# Editing a nanobody against microsporidian LSm1

Target, the U6 snRNA-associated Sm-like protein LSm1 from Microsporidia: MASGDFDDTRDYEKYLEQEVVVMLRDGRYLYGVMKSFDQFNSVTLDGVIERIFHDTRYAERRHELFIIRGENITMIGLSPPDVEEGLEQADFWALKNEILGL

Starting nanobody (VHH): QLQLVESGGGLVQPGGSLRLSCAASGFTVRYYNMAWVRQPHGKGLEYIATIYIISVFKWYSDSVKGRFTISRDNAKNTLYLQMNSLKPEDTAMYYCARLRFGLDDPEIVYKGQGTQVTVSS

Modelled complex:
Amino acid sequence: MASGDFDDTRDYEKYLEQEVVVMLRDGRYLYGVMKSFDQFNSVTLDGVIERIFHDTRYAERRHELFIIRGENITMIGLSPPDVEEGLEQADFWALKNEILGL
Amino acid sequence: QLQLVESGGGLVQPGGSLRLSCAASGFTVRYYNMAWVRQPHGKGLEYIATIYIISVFKWYSDSVKGRFTISRDNAKNTLYLQMNSLKPEDTAMYYCARLRFGLDDPEIVYKGQGTQVTVSS
Repeated sequence: MASGDFDDTRDYEKYLEQEVVVMLRDGRYLYGVMKSFDQFNSVTLDGVIERIFHDTRYAERRHELFIIRGENITMIGLSPPDVEEGLEQADFWALKNEILGL
Repeated sequence: QLQLVESGGGLVQPGGSLRLSCAASGFTVRYYNMAWVRQPHGKGLEYIATIYIISVFKWYSDSVKGRFTISRDNAKNTLYLQMNSLKPEDTAMYYCARLRFGLDDPEIVYKGQGTQVTVSS
């Protein structure tokens, strides 16, 4: 992770009970409602949509509850789960394998 | 066929402002992670700002944070860098770039020819 905005002073309280998107270190995006966080910035999301993006395509899968360790979070922002127009939905495992070069 | 053309550079006094533009052709900027990078004379490239596919996410290096703003205009297929409170240390050739992110550090896939910014009295 490059030096910049991410690491030292985060105020997650503004995200409680809000629709958020979480960018993970491994390139995945998790959308959901933030239900809690702890002193180490681990967060709990409810109603989770996991997404990956590659070129003009995305893929998703759903979870009910997701606990994310703070060390895996690159960024959090306020966002509804809507996908911007123009992206084409693909099969999750097919797209993931393409990203991984398999 | 893919092309990135930067413009808007020039000579400006310290404390001044410039707005750089990057017109893209051959691909649609909204679908990619895009960045501004700069190269001071005789030095390596420095990543300074990134706008991600999910546009609420933007990244800035410590050297420009609070002074520079990256944005894009999807209708014009154009990336922008608003540079305020310019310092002599900001003097460099500025490039826009299309990035690839994945398991590795970001990689520049395409880069334009650059536009020179000179901050001098």

Numbering runs sequentially along each chain, without an antibody scheme. The site centers on hydrophobic target strand residues V21, M23, Y29, F53, M75 and I76, initially covered by binder Y52, I53, I54 and F57. Around them, binder R30, Y31 and Y32 meet the target loops carrying D55 and E84, while binder W59 and K65 reach the target's N-terminus.

All structures and binding outcomes here are computed by a model, not measured. Each design is compared with the current lead, which at first is the starting nanobody.

## R30H, Y31L, I53K and W59I

If built, would a design with these four edits bind better than the current lead?

Prediction: Probably not; it would fall short. In the lead, binder R30 forms a salt bridge with target E84, while binder Y31, I53 and W59 supply packing. The variant cannot be placed reliably on the target, and no single edit can be blamed.

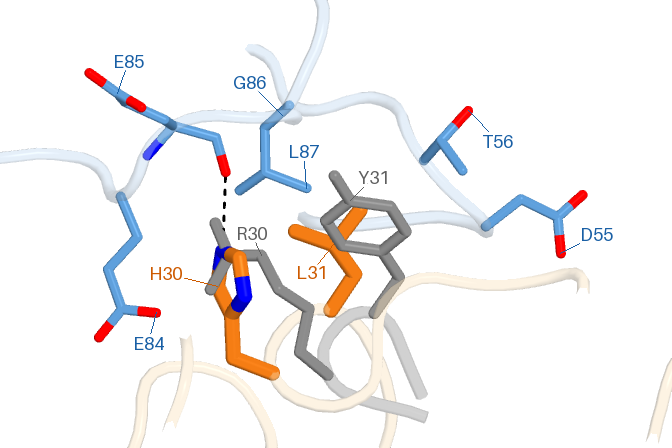
Binder edits Y31L and R30H near target T56, E84 and L87, with old side chains gray, new ones orange and target residues blue. Each close-up shows one of several predicted models, with close polar atoms joined by dashes; a bond that most other predictions lack is treated as absent in the text.

## Y31F

What does Y31F do to binding?

Prediction: It leaves binding about the same. Phenylalanine rests against target T56, G86 and L87 just as tyrosine does, suggesting that the hydroxyl adds little. The edit is not kept.

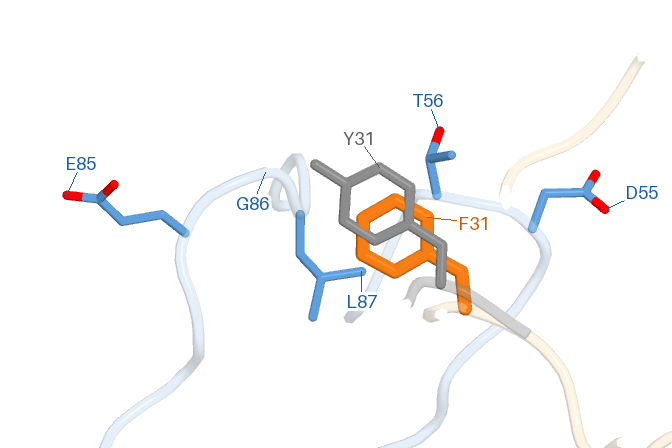
Binder edit Y31F beside target T56, G86 and L87.

## F57W

Suppose F57W is swapped in. Would that be an upgrade?

Prediction: No, a downgrade. Binder F57 sits among target V21, M23, Y29, M75 and I76, in the middle of the hydrophobic patch. With tryptophan the model finds no convincing arrangement, perhaps because the larger ring does not fit.

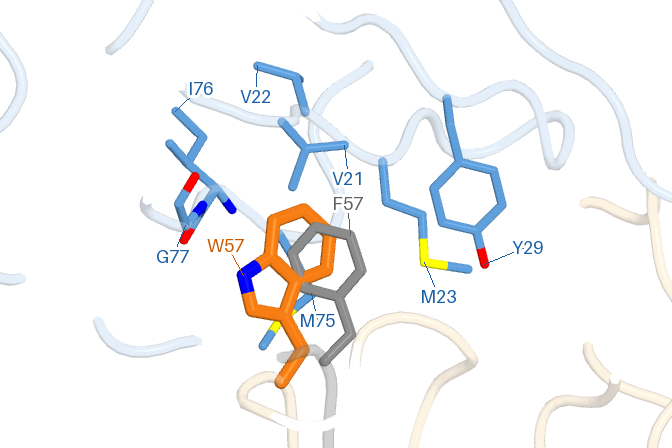
Binder edit F57W among target V21, M23, Y29 and M75.

## I54W

Is there any binding benefit from I54W?

Prediction: None; it is an expected liability. Binder I54 lies against the rings of target Y29 and F53. The variant's placement is uncertain, but tryptophan plausibly needs more room than those rings leave.

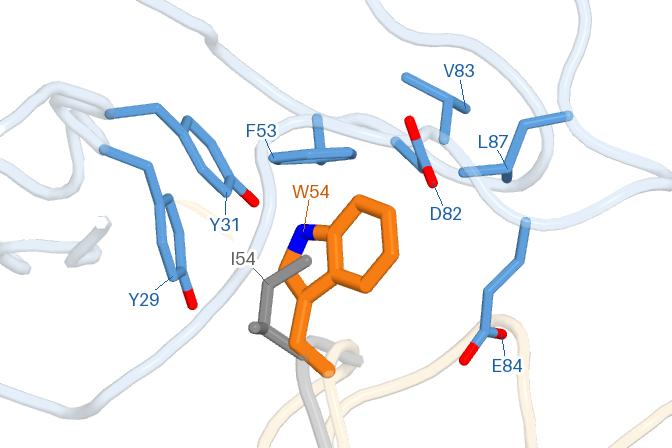
Binder edit I54W near target Y29, Y31 and F53.

## Y32D, I53L, I54M and K58V

Would a design carrying these four edits outdo the current lead?

Prediction: Probably not; it would do worse. In the lead, binder Y32 touches target D55, binder I53 and I54 share target F53, and binder K58 only grazes target D5 and M75. No dependable complex emerges for the variant. An aspartate beside target D55 could be repelled, though this design does not isolate that effect.

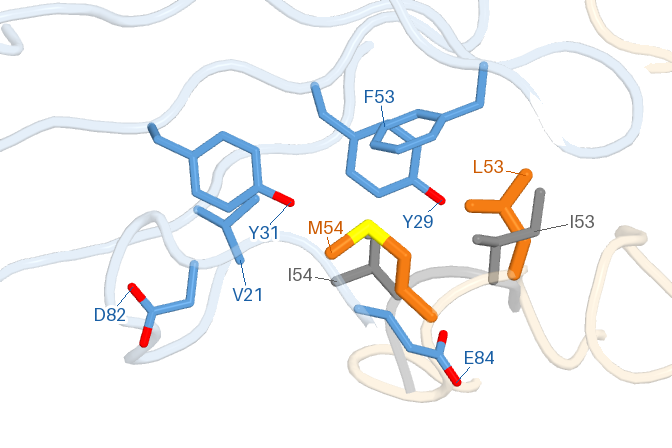
Binder edits I54M and I53L near target V21, Y29 and F53.

## F57I

How does F57I affect binding?

Prediction: It impairs modelled binding. Isoleucine replaces the broad ring lying against target M23, Y29 and their neighbors, and the nanobody no longer docks convincingly. Since tryptophan also loses, binder position 57 seems to need phenylalanine's size and shape as well as its hydrophobicity.

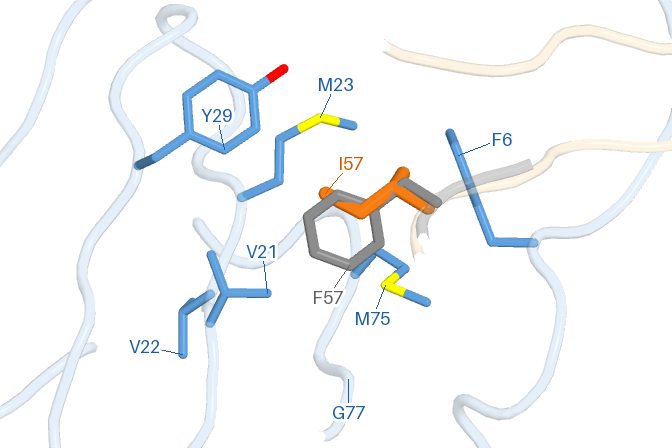
Binder edit F57I among target V21, M23, Y29 and M75.

## R30K, Y52L, I53Y and W59F

Would making these four swaps together be an upgrade?

Prediction: No, a step down. The original residues meet target E84, M23, F53 and the N-terminus, respectively. The edits preserve the positive charge and much of the hydrophobic character, yet yield no trustworthy arrangement. Their separate effects cannot be read from this design.

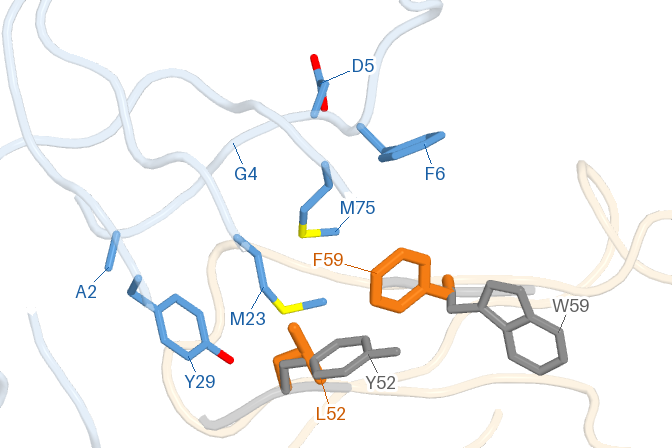
Binder edits W59F and Y52L near target G4, F6, M23 and M75.

## I53M

Does I53M bring any binding benefit?

Prediction: No benefit, no harm. Methionine leans on target F53 as isoleucine does, so this contact appears to accept either a branched or a flexible hydrophobic chain. The lead keeps I53.

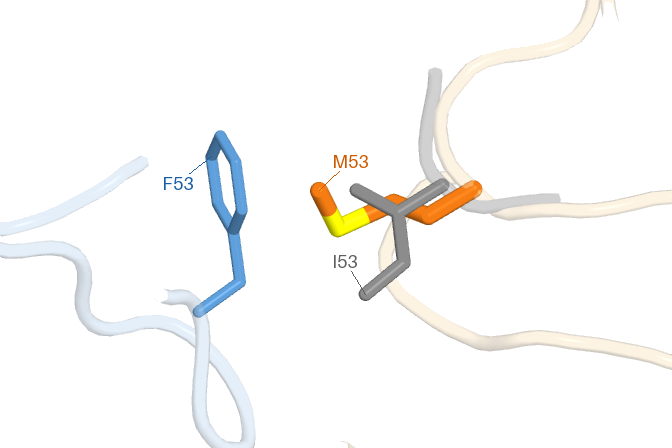
Binder edit I53M beside target F53.

## Y52N

Assuming the Y52N design were built, would it beat the current lead?

Prediction: Probably not; it would trail. Binder Y52 lies against target M23, and aromatic rings often pair well with methionine. Small, polar asparagine probably cannot cover the same surface, although the variant's structure is too uncertain to show this.

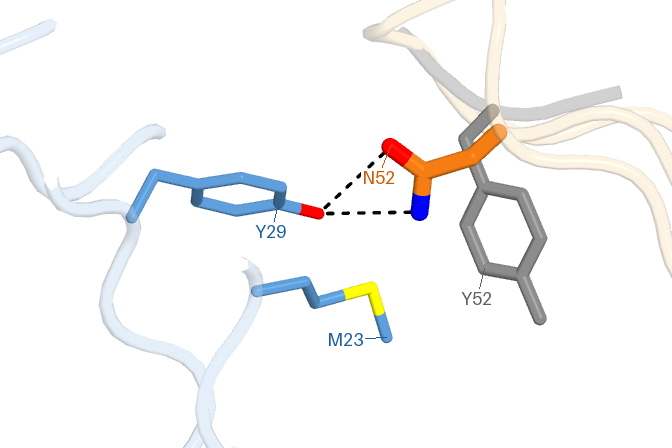
Binder edit Y52N near target M23 and Y29.

## F101S

What effect does F101S have on binding?

Prediction: It enhances computed binding. Binder F101 has no consistent partner on the target, whereas serine forms a hydrogen bond with target H54. The gain may come from that bond, from removing a bulky, unused ring, or both. This design becomes the current lead.

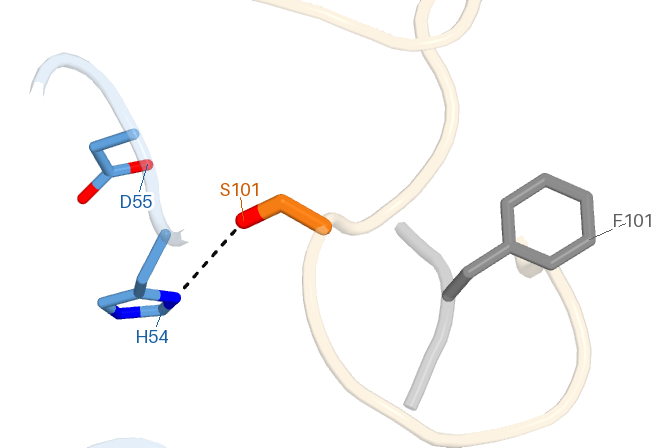
Binder edit F101S near target H54 and D55, with the old binder superimposed on the new pose.

## I54V

Suppose I54V is introduced. Is that an upgrade?

Prediction: Yes, an upgrade. Valine retains the contacts with target Y29 and F53 and adds target V21. Elsewhere, binder D104 comes to touch target R25. Given the loss with tryptophan, a smaller side chain may let the nanobody settle closer to the strands. I54V joins F101S in the current lead.

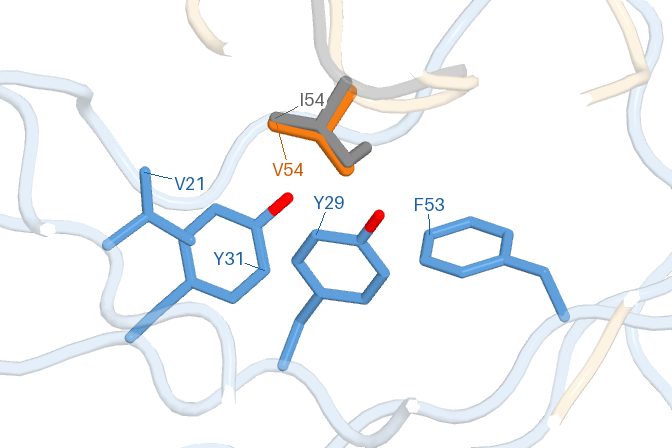
Binder edit I54V among target V21, Y29 and F53.

## Y31F alongside I54V and F101S

Is there any benefit from Y31F in this setting?

Prediction: Neither benefit nor harm. The ring stays against target T56, G86 and L87, but gives up tyrosine's hydrogen bond to the backbone of target E85, which therefore looks dispensable. Binder D104 also trades its packing against target R25 and D26 for a hydrogen bond to the latter's backbone. The lead is unchanged.

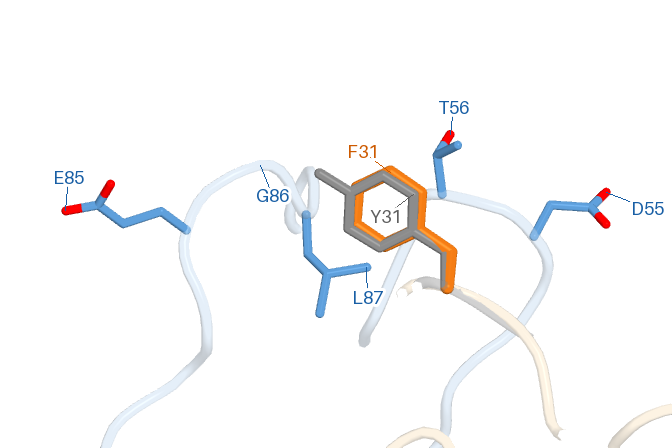
Binder edit Y31F beside target T56, E85, G86 and L87.

## R30G

Would an R30G design bind better than the current lead?

Prediction: Probably not; they would be even. Glycine loses the salt bridge to target E84 and hardly reaches that residue. However, binder Y31 now touches it and binder N74 hydrogen-bonds to it, which may compensate. Binder S101 loses its bond to target H54, and binder D104 its contact with target D26. The edit is not carried forward.

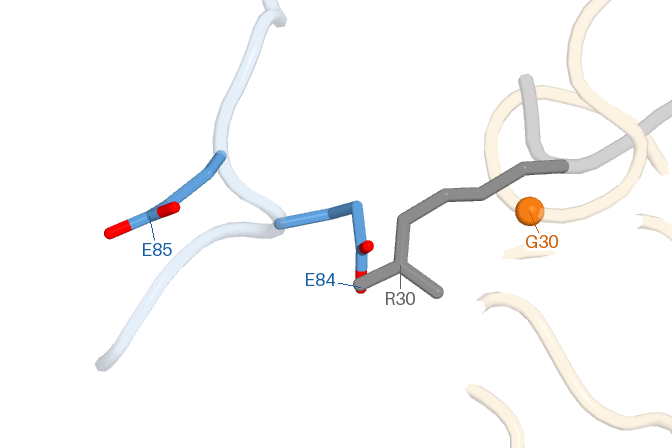
Binder edit R30G near target E84 and E85.

## Y52L

What does Y52L alone do to binding?

Prediction: It severely impairs modelled binding. In the current lead, binder Y52 spans target M23 and M75; with leucine, no reliable complex is found. Both a polar and an aliphatic replacement lose here, which suggests that these methionines favor a flat aromatic face.

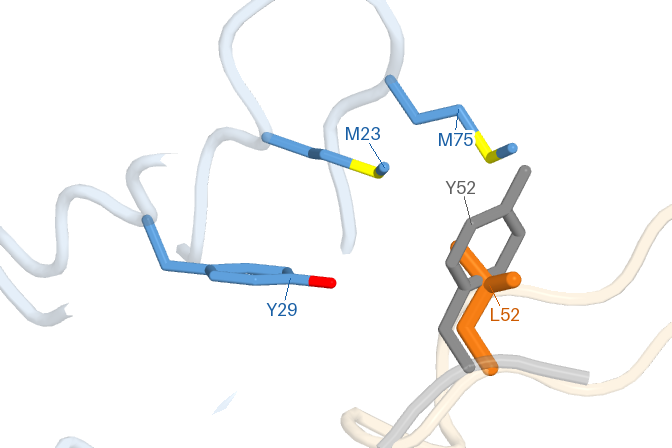
Binder edit Y52L near target M23, Y29 and M75.

## Y31M

Would swapping in Y31M be an upgrade?

Prediction: No, a large downgrade. Methionine keeps target T56 and L87 and adds target R57, but loses target G86 and the bond to target E85's backbone. The contacts of binder S101 with target H54 and binder D104 with target D26 also disappear.

Other designs lose those two contacts or the backbone bond without penalty, so the missing ring against target G86 is the likelier cause.

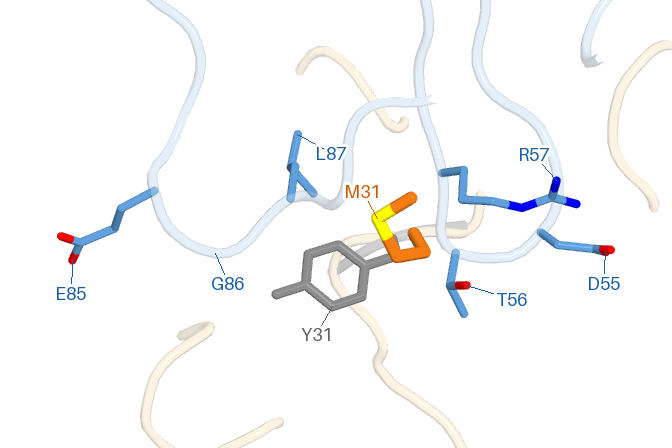
Binder edit Y31M among target T56, R57, G86 and L87.

## R30K, Y31F, M34I and D104E

Is there any binding benefit from these four edits together?

Prediction: Yes, an expected benefit. Binder K30 preserves the salt bridge to target E84. Binder F31 gives up the bond to target E85, keeps tyrosine's packing and also touches target E84. Binder position 34 has no consistent target contact before or after. Binder E104 leaves target D26 and forms a salt bridge with target R25, plausibly because glutamate reaches farther than aspartate.

Elsewhere, binder R98 gains a salt bridge with target D55, and binder R100 hydrogen-bonds to the backbone of target I99. Binder S101 switches its bond from target H54 to the backbone of target F53. These polar contacts may explain the gain, but no one edit can take the credit. All four enter the current lead.

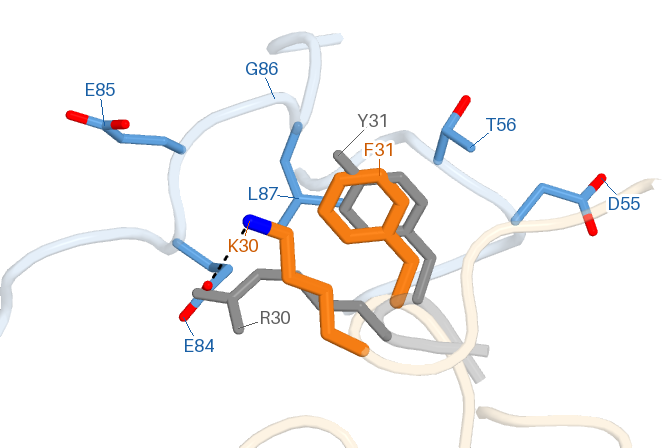
Binder edits Y31F and R30K near target T56, E84, G86 and L87.

## Y52F

If the Y52F design were made, would it beat the current lead?

Prediction: Probably not; the two would be level. Phenylalanine stays against target M23 but loses target M75, and the salt bridge between binder R98 and target D55 drops out. The tie supports the idea that the ring matters more than the hydroxyl. The lead keeps Y52.

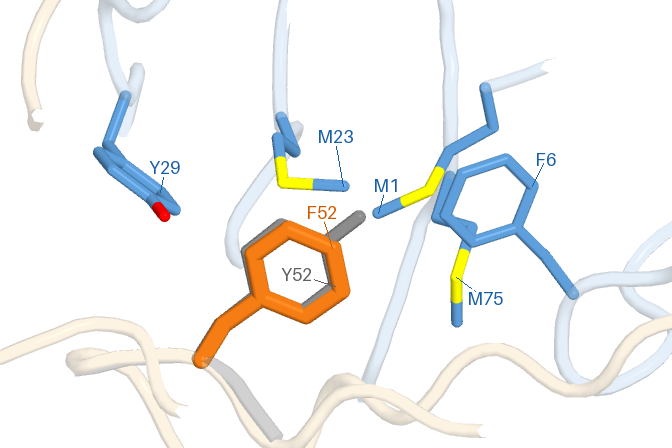
Binder edit Y52F near target M23, Y29 and M75.

## What this target wants from a binder

The best design overall carries R30K, Y31F, M34I, I54V, F101S and D104E. It is predicted to bind far better than the starting nanobody, with moderate confidence in the modelled interface.

Final sequence: QLQLVESGGGLVQPGGSLRLSCAASGFTVKFYNIAWVRQPHGKGLEYIATIYIVSVFKWYSDSVKGRFTISRDNAKNTLYLQMNSLKPEDTAMYYCARLRSGLEDPEIVYKGQGTQVTVSS

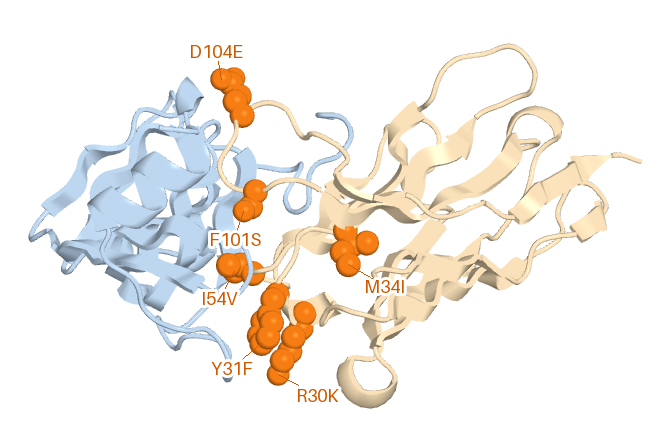
The whole final complex, with the target pale blue, the binder pale orange and side chains that differ from the start as orange spheres.

The predictions favor a closely fitted hydrophobic center over the target's strands. On the binder, that means phenylalanine at 57, tyrosine or phenylalanine at 52 against target M23, and compact valine at 54 against target V21, Y29 and F53. Binder position 53 accepts isoleucine or methionine, and position 31 favors an aromatic ring against target T56, G86 and L87.

Around that center, the predictions favor polar binder residues: serine at 101 and, as part of a combination, glutamate at 104 facing target R25 and lysine at 30 facing target E84. The charge at 30 appears optional, since glycine is tolerated there.

The predictions argue against tryptophan at binder position 54 or 57, and against removing the aromatic ring at 31, 52 or 57, even when the replacement is hydrophobic.